Client: The target is the sensor of ECF-type sigma factor from Bacteroidales.

Target sequence: MKKLFSIMILLTCFCTYMHAQKNKLSKEEFRARQEAFITENARLTPQEAKEFFPLYFELQDKKSKYNREAWQEIRKGKQPNVSEEEYNRIVEDVIQTRITIDQLDLEYVRKYKKFLSSKKIYDIQRAEMKFHRHLLRPEREKKSKK

Starting binder: SPNLTPDEALRRLGAAIDEVKAEETEATIERLQEAGQEVVEKYGDPDIVEQILYAEGVSETVIPRVMEVLEQ

The predicted pose of the binder on its target:
Amino acid sequence: MKKLFSIMILLTCFCTYMHAQKNKLSKEEFRARQEAFITENARLTPQEAKEFFPLYFELQDKKSKYNREAWQEIRKGKQPNVSEEEYNRIVEDVIQTRITIDQLDLEYVRKYKKFLSSKKIYDIQRAEMKFHRHLLRPEREKKSKK
Amino acid sequence: SPNLTPDEALRRLGAAIDEVKAEETEATIERLQEAGQEVVEKYGDPDIVEQILYAEGVSETVIPRVMEVLEQ
Repeated sequence: MKKLFSIMILLTCFCTYMHAQKNKLSKEEFRARQEAFITENARLTPQEAKEFFPLYFELQDKKSKYNREAWQEIRKGKQPNVSEEEYNRIVEDVIQTRITIDQLDLEYVRKYKKFLSSKKIYDIQRAEMKFHRHLLRPEREKKSKK
Repeated sequence: SPNLTPDEALRRLGAAIDEVKAEETEATIERLQEAGQEVVEKYGDPDIVEQILYAEGVSETVIPRVMEVLEQ
């Protein structure tokens, strides 16, 4: 009786867990889609892709951190009773964060140049734009089965 | 919605982005917030939505409003 009851509980938990996973993808799966799309559309070799994508995703993580800091600064200015001194700090810190992000973009382009041509980097940037368009609006790109 | 697929959530996000870029109102921002929540529900990570919003050129005044809702 106890063994059978415990097995039933475990099976029920497992089935519930599998149902919840059915309609979810991981961040890794999303990044795998992006990697596959850019590789094909920018015609990266396997060696180029192996070196590029770790840097590309590292950059995305760093930019996300700085963007979050900028939002938090903007949010402080929306609170009641914000002093003039606080506004002064907020307006400068937001702009400084934007400068930092753009410098980071440039820094990573320079890292890519160690193993990619500038034309290849340009092609990657175009493929990235196409990925977002394809991801968000796929039905506008392909309707015919012929 | 629990029956929404990840691809459907992404398509709805694209439509909501288009609406905000055409006209930035409280209503279009609210629909963008809802679409972002659907994508986070499917992918489990607000950073995916953030990446998309920046890539699509959504304004810096709108992005924080969307991300605040997604991180709750």

Consultant: Every structure and every effect on binding discussed here comes from a computer prediction, not from a measurement.

Client: Rate the first trial, I48L/E50Y in the binder's third helix: helps, hurts, or neutral?

Consultant: Neutral, as predicted. Leucine rests against the target's F30 just as isoleucine does. Tyrosine keeps the glutamate's contact with target W71 and also reaches N67, while binder E71 takes up contact with W71 and binder P64 loses it. The starting design remains the incumbent, our best so far.

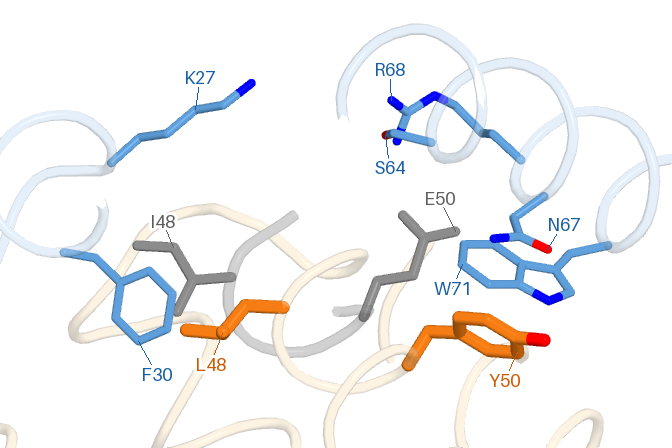
I48L/E50Y near target F30, N67 and W71, with old side chains gray, new ones orange and target residues blue. The close-ups each come from a single predicted structure, whose polar contacts are dashed; the text counts only contacts that most of the models share.

Client: Give a verdict on D47N, in the same helix: tighter, looser, or same binding?

Consultant: The same, by prediction. Aspartate forms a hydrogen bond with target S64 and a salt bridge with R68. Asparagine hydrogen-bonds to both, so a neutral polar group seems sufficient. The incumbent stands.

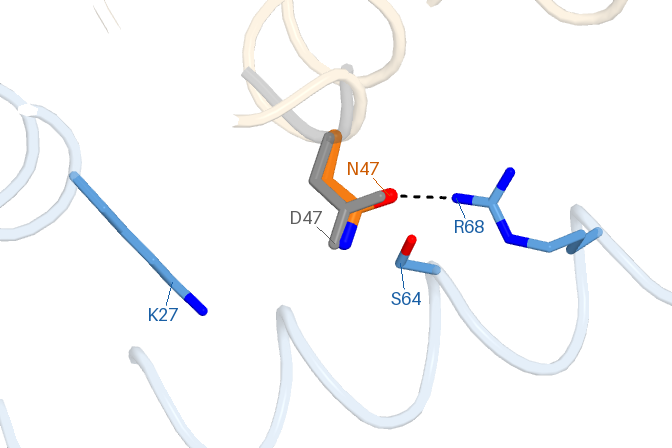
D47N beside target S64 and R68.

Client: Would D45L, in the loop before that helix, strengthen how the binder grips the target?

Consultant: No, it is predicted to weaken the grip. Aspartate lies against target K27 and pairs with its positive charge. Leucine keeps the touch but cannot form the salt bridge, which may explain the loss. D45 stays.

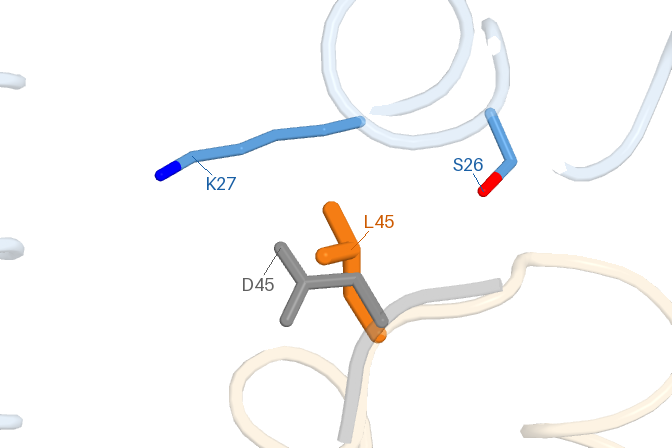
D45L next to target S26 and K27.

Client: How do you rate Q51H, in the third helix?

Consultant: Neutral in the model. Glutamine only brushes target F30, Q60 and H132, whereas histidine settles against Q60. Elsewhere, binder D18 gains a salt bridge to target R140. These additions bring no clear benefit, so the incumbent is unchanged.

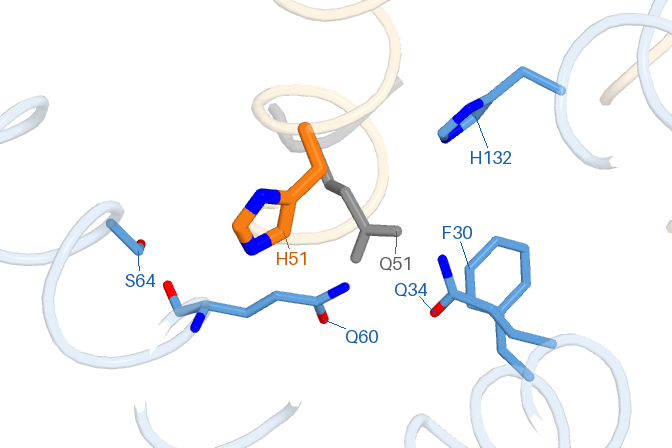
Q51H among target F30, Q60 and H132.

Client: What is the verdict on P64A, in the fourth helix?

Consultant: Tighter, the prediction says. Both residues touch target W71, and the differences lie elsewhere. Binder I52 meets target F30, binder Y54 hydrogen-bonds to the backbone of target N67, and binder E60 reaches target I74, although D47 loses its bond to target S64. Proline cannot donate a backbone hydrogen bond, so alanine may let the helix sit more comfortably. P64A enters the incumbent.

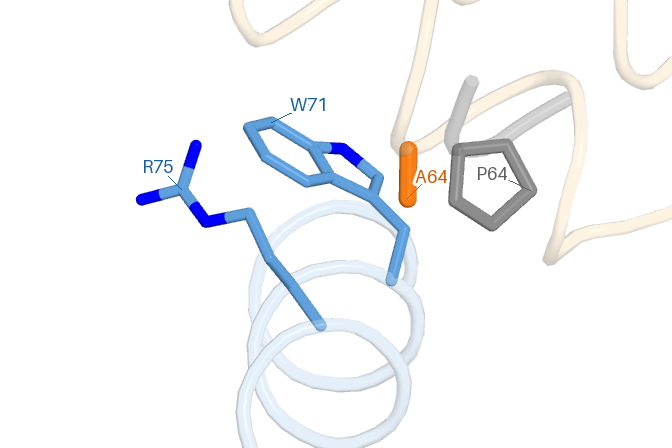
P64A beside target W71 and R75.

Client: Would R11S/E50G, in the first and third helices, strengthen the grip?

Consultant: Yes, the computed binding is stronger. Arginine leans on target P138, while serine just grazes L136. Glycine gives up the glutamate's hydrogen bonds to target S64 and W71, but binder Q51 and E60, respectively, take them over. Binder L13 also meets target L136, though L10 loses that contact and P6 and K42 leave target L25. Smaller residues may let their neighbors settle closer, but neither replacement can be credited alone. Both are carried forward.

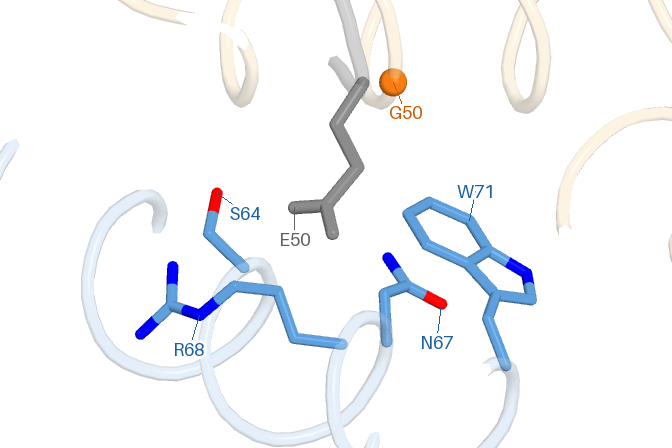
E50G near target S64, N67 and W71.

Client: Rate S11M, on that new incumbent.

Consultant: Neutral, by prediction. Methionine reaches target P138, as the original arginine did, where serine only skims L136. Restoring that contact seems to matter little, and serine stays.

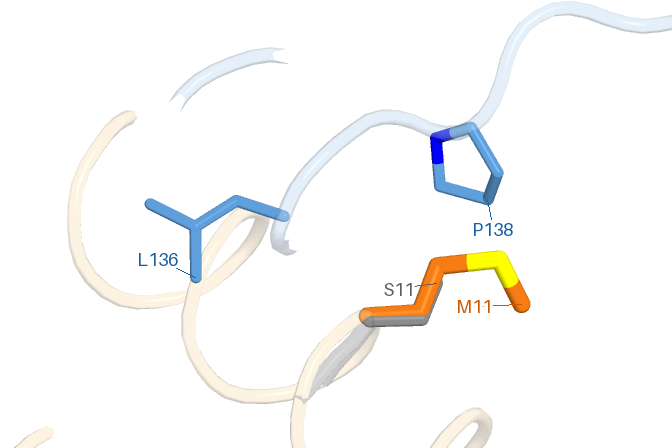
S11M near target L136 and P138.

Client: Tighter, looser, or the same with I17K, in the first helix?

Consultant: Much looser, in the prediction. Isoleucine lightly touches target L136 and R137, whereas lysine has no lasting partner and the binder shifts position. Binder L10 and L13 lose target L135 and L136, D7 loses its salt bridge to target R33, and binder E38 ends up against the like-charged target E139. A positive charge probably fits poorly beside a leucine and an arginine, and isoleucine may also support the binder's own core. I17 stays.

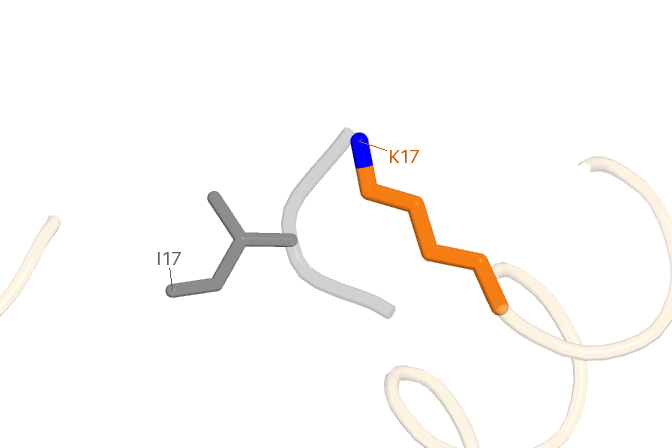
I17K with the old binder laid onto the new pose, where no target residue is close enough to be drawn.

Client: Would I48N, in the third helix, improve the grip?

Consultant: No, predicted binding stays roughly where it is. Asparagine still lies against target F30, so this contact apparently tolerates a polar side chain. The backbone of binder G14 gains a hydrogen bond to target R137 and I52 meets target H132, while Y54 leaves target W71. The incumbent keeps I48.

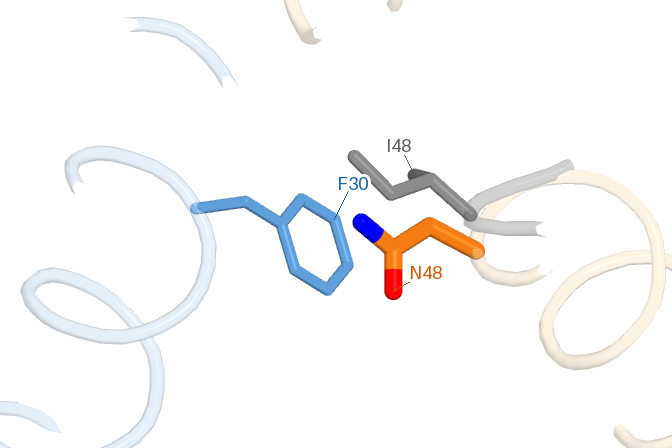
I48N against target F30.

Client: Does Y54D, further along that helix, help, hurt, or neither?

Consultant: Neither, according to the model. Tyrosine rests on target W71, while the shorter aspartate hardly reaches N67 or W71, and binder E60 loses its hydrogen bond to W71. The aromatic ring therefore looks dispensable, but the replacement is not adopted.

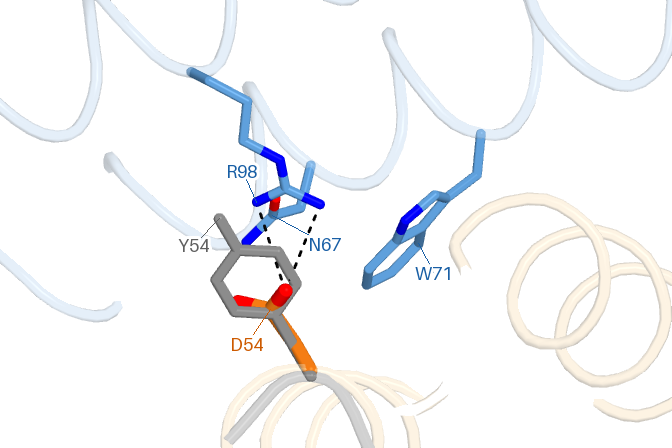
Y54D near target N67 and W71.

Client: Give a verdict on Y43F, in the second helix.

Consultant: The same, as computed. Tyrosine contacts target F30 and hydrogen-bonds to R33. Phenylalanine lacks the hydroxyl but lies against both. Binder D18 and E56 lose their salt bridges to target R137, while the backbones of D7 and E8 gain hydrogen bonds to target K142 and E139, bringing E8 near a like charge. The incumbent holds.

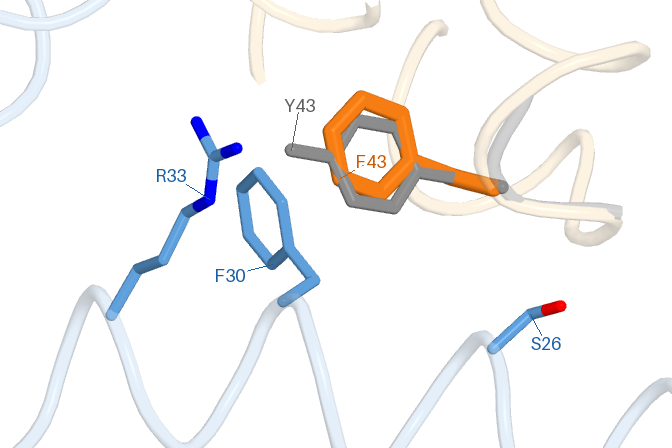
Y43F beside target F30 and R33.

Client: Would E56N/E60Y, in the third and fourth helices, strengthen the grip?

Consultant: No, the modelled grip weakens. Binder E56 touches target L136 and forms a salt bridge with R137, whereas asparagine only grazes H132 and L136. Binder E60 hydrogen-bonds to target W71 and pairs with R98. Tyrosine instead bonds to N67 and spreads across A70, W71, I74, V94 and R98. Binder D18 also loses target R137. The broader contact seemingly fails to repay the lost charge pairs, though the blame cannot be divided between the replacements. Both glutamates stay.

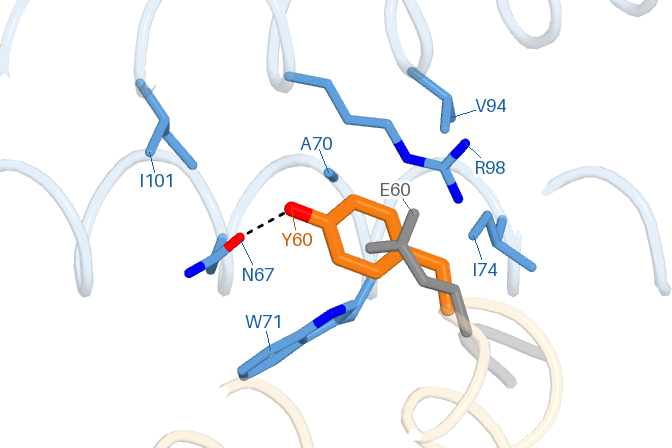
E60Y among target N67, W71, I74 and R98.

Client: Rate E68N, in the fourth helix.

Consultant: Predicted to be neutral. Asparagine lies along target R75 as glutamate does, and binder E71 loses its salt bridge to that arginine at no evident cost. Charge pairing here looks optional, and the incumbent is unchanged.

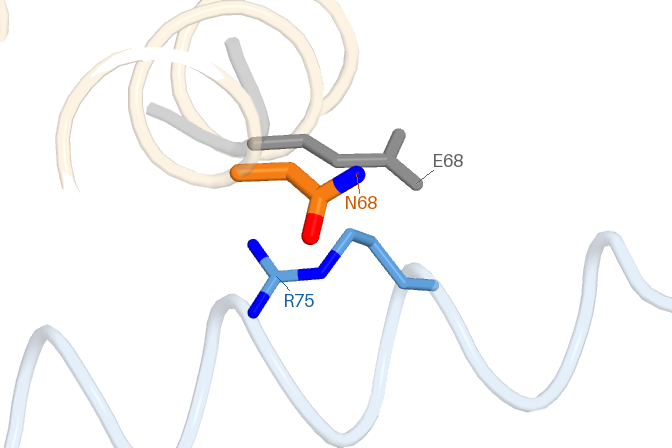
E68N alongside target R75.

Client: Your verdict on G14I, in the first helix?

Consultant: Far looser, by prediction. Glycine sits at the edge of contact with target L136 and R137. Isoleucine presses on L136, but binder L13 loses that residue and Y54 loses target W71. The likely reading is that a bulky, branched side chain props the surfaces apart where glycine allows a close approach. G14 stays.

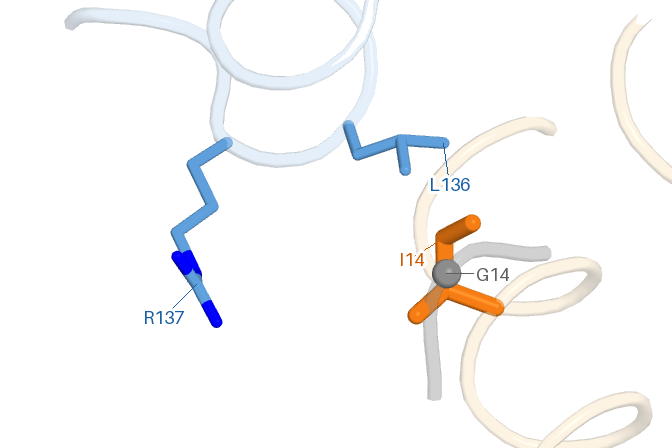
G14I facing target L136 and R137.

Client: Would G44E/I63W, in the loop after the second helix and in the fourth helix, tighten the hold?

Consultant: No, the predicted hold is much weaker. Glycine skims target N23 and S26, and glutamate finds no stable partner. Tryptophan keeps the isoleucine's contact with target W71 and adds N67, but binder Y54 and E60 both lose their links to W71, and the A64 backbone loses its hydrogen bond to target R75. Crowding around W71 could be responsible, as could losing a flexible glycine from the loop. This trial cannot separate them, and neither replacement is kept.

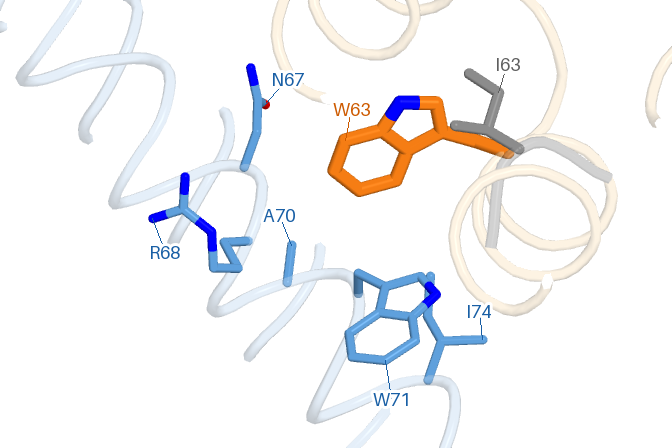
I63W near target N67 and W71.

Client: How does D45H rate, in that same loop?

Consultant: It hurts, the model predicts. In this incumbent aspartate makes only faint contact with target K27, and histidine makes more, so the contacts don't explain the loss. Since leucine also fares worse, aspartate may contribute through its charge near the lysine or by shaping the loop. It stays.

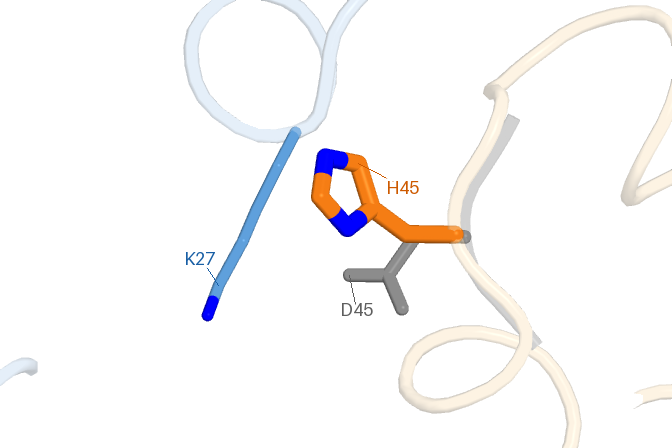
D45H next to target K27.

Client: Tighter, looser, or the same with I48V/E71N, in the third and fourth helices?

Consultant: The same, in the prediction. Valine preserves the contact with target F30. Asparagine drops the glutamate's salt bridge to target R75 and finds no regular partner, but binder E68 picks up that bridge. Binder A64 also trades its backbone bond to R75 for simple contact. The two glutamates appear able to cover for each other, and the incumbent stands.

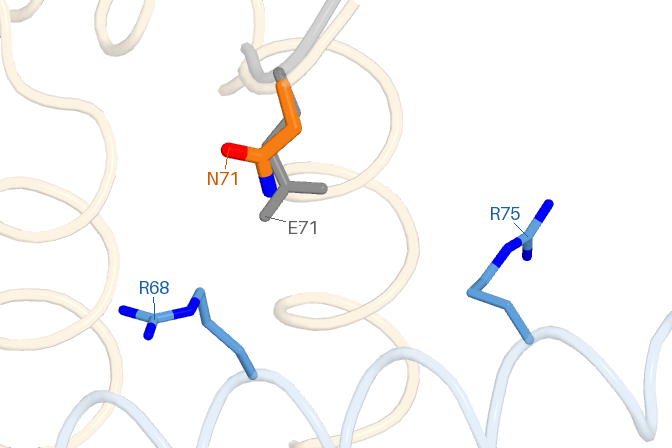
E71N near target R68 and R75.

Client: Would Y54L, in the third helix, strengthen the grip?

Consultant: Yes, it strengthens predicted binding. Tyrosine contacts target W71, while leucine nestles against both N67 and W71, and binder I52 gains target L135. With aspartate neutral here, the inference is that a compact hydrophobic side chain fits this spot better than a large ring or a short acid. Y54L joins the incumbent.

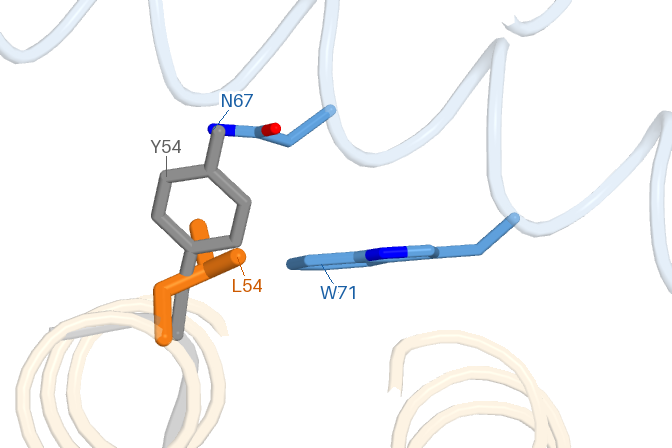
Y54L against target N67 and W71.

Client: Rate Y43F, in the second helix, now that L54 is in place.

Consultant: Neutral again, as modelled. Phenylalanine keeps the contact with target F30 and loses the hydrogen bond to R33. The hydroxyl seems unnecessary in both backgrounds, and the incumbent retains tyrosine.

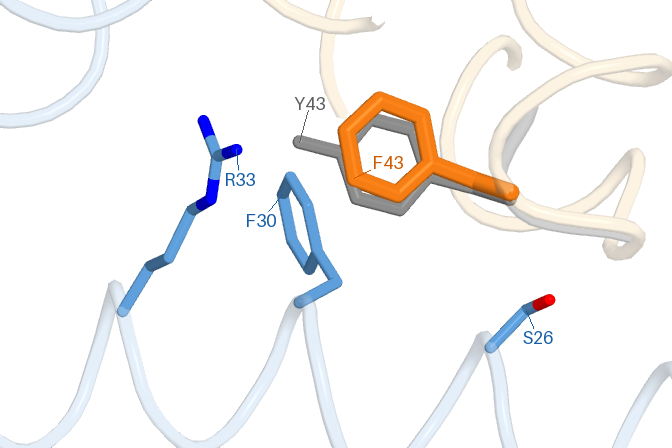
Y43F near target F30 and R33.

Client: Which design comes out best overall?

Consultant: The one carrying R11S/E50G/Y54L/P64A. Its predicted binding is far better than that of the start, and its interface is modelled with confidence.

Final binder: SPNLTPDEALSRLGAAIDEVKAEETEATIERLQEAGQEVVEKYGDPDIVGQILLAEGVSETVIARVMEVLEQ

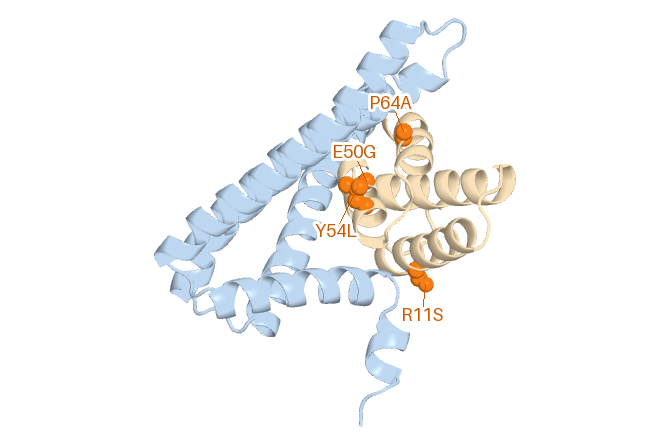
The whole final complex, with the target pale blue, the binder pale orange and the side chains that differ from the start as orange spheres.

Client: What does this target want from a binder?

Consultant: The predictions favor close, compact packing on its hydrophobic patches. Target W71 is surrounded by binder L54, I63, A64 and M67, with leucine the best tried at 54 and alanine preferred to proline at 64. Target L135 and L136 are covered by binder L10, L13 and I52, with A55 on nearby target H132, and that region favors glycine at binder position 14 and isoleucine at 17. Target F30 is more forgiving, accepting either aromatic tried at binder position 43 and several smaller side chains at 48. The small S11 and G50 are favored as a pair, although methionine serves equally at 11.

Around these patches, acidic binder residues face basic target ones: D7 with R33, D18 and E56 with R137, E60 with R98, and D45 near K27. The predictions support keeping D45 and the E56 and E60 pair, whereas the charges at binder positions 47, 68 and 71 each look expendable. They argue against bulk at 14, lysine at 17, leucine or histidine at 45, and the combinations E56N/E60Y and G44E/I63W. A larger side chain that touches more of this target is often no gain, especially when its neighbors lose their own contacts.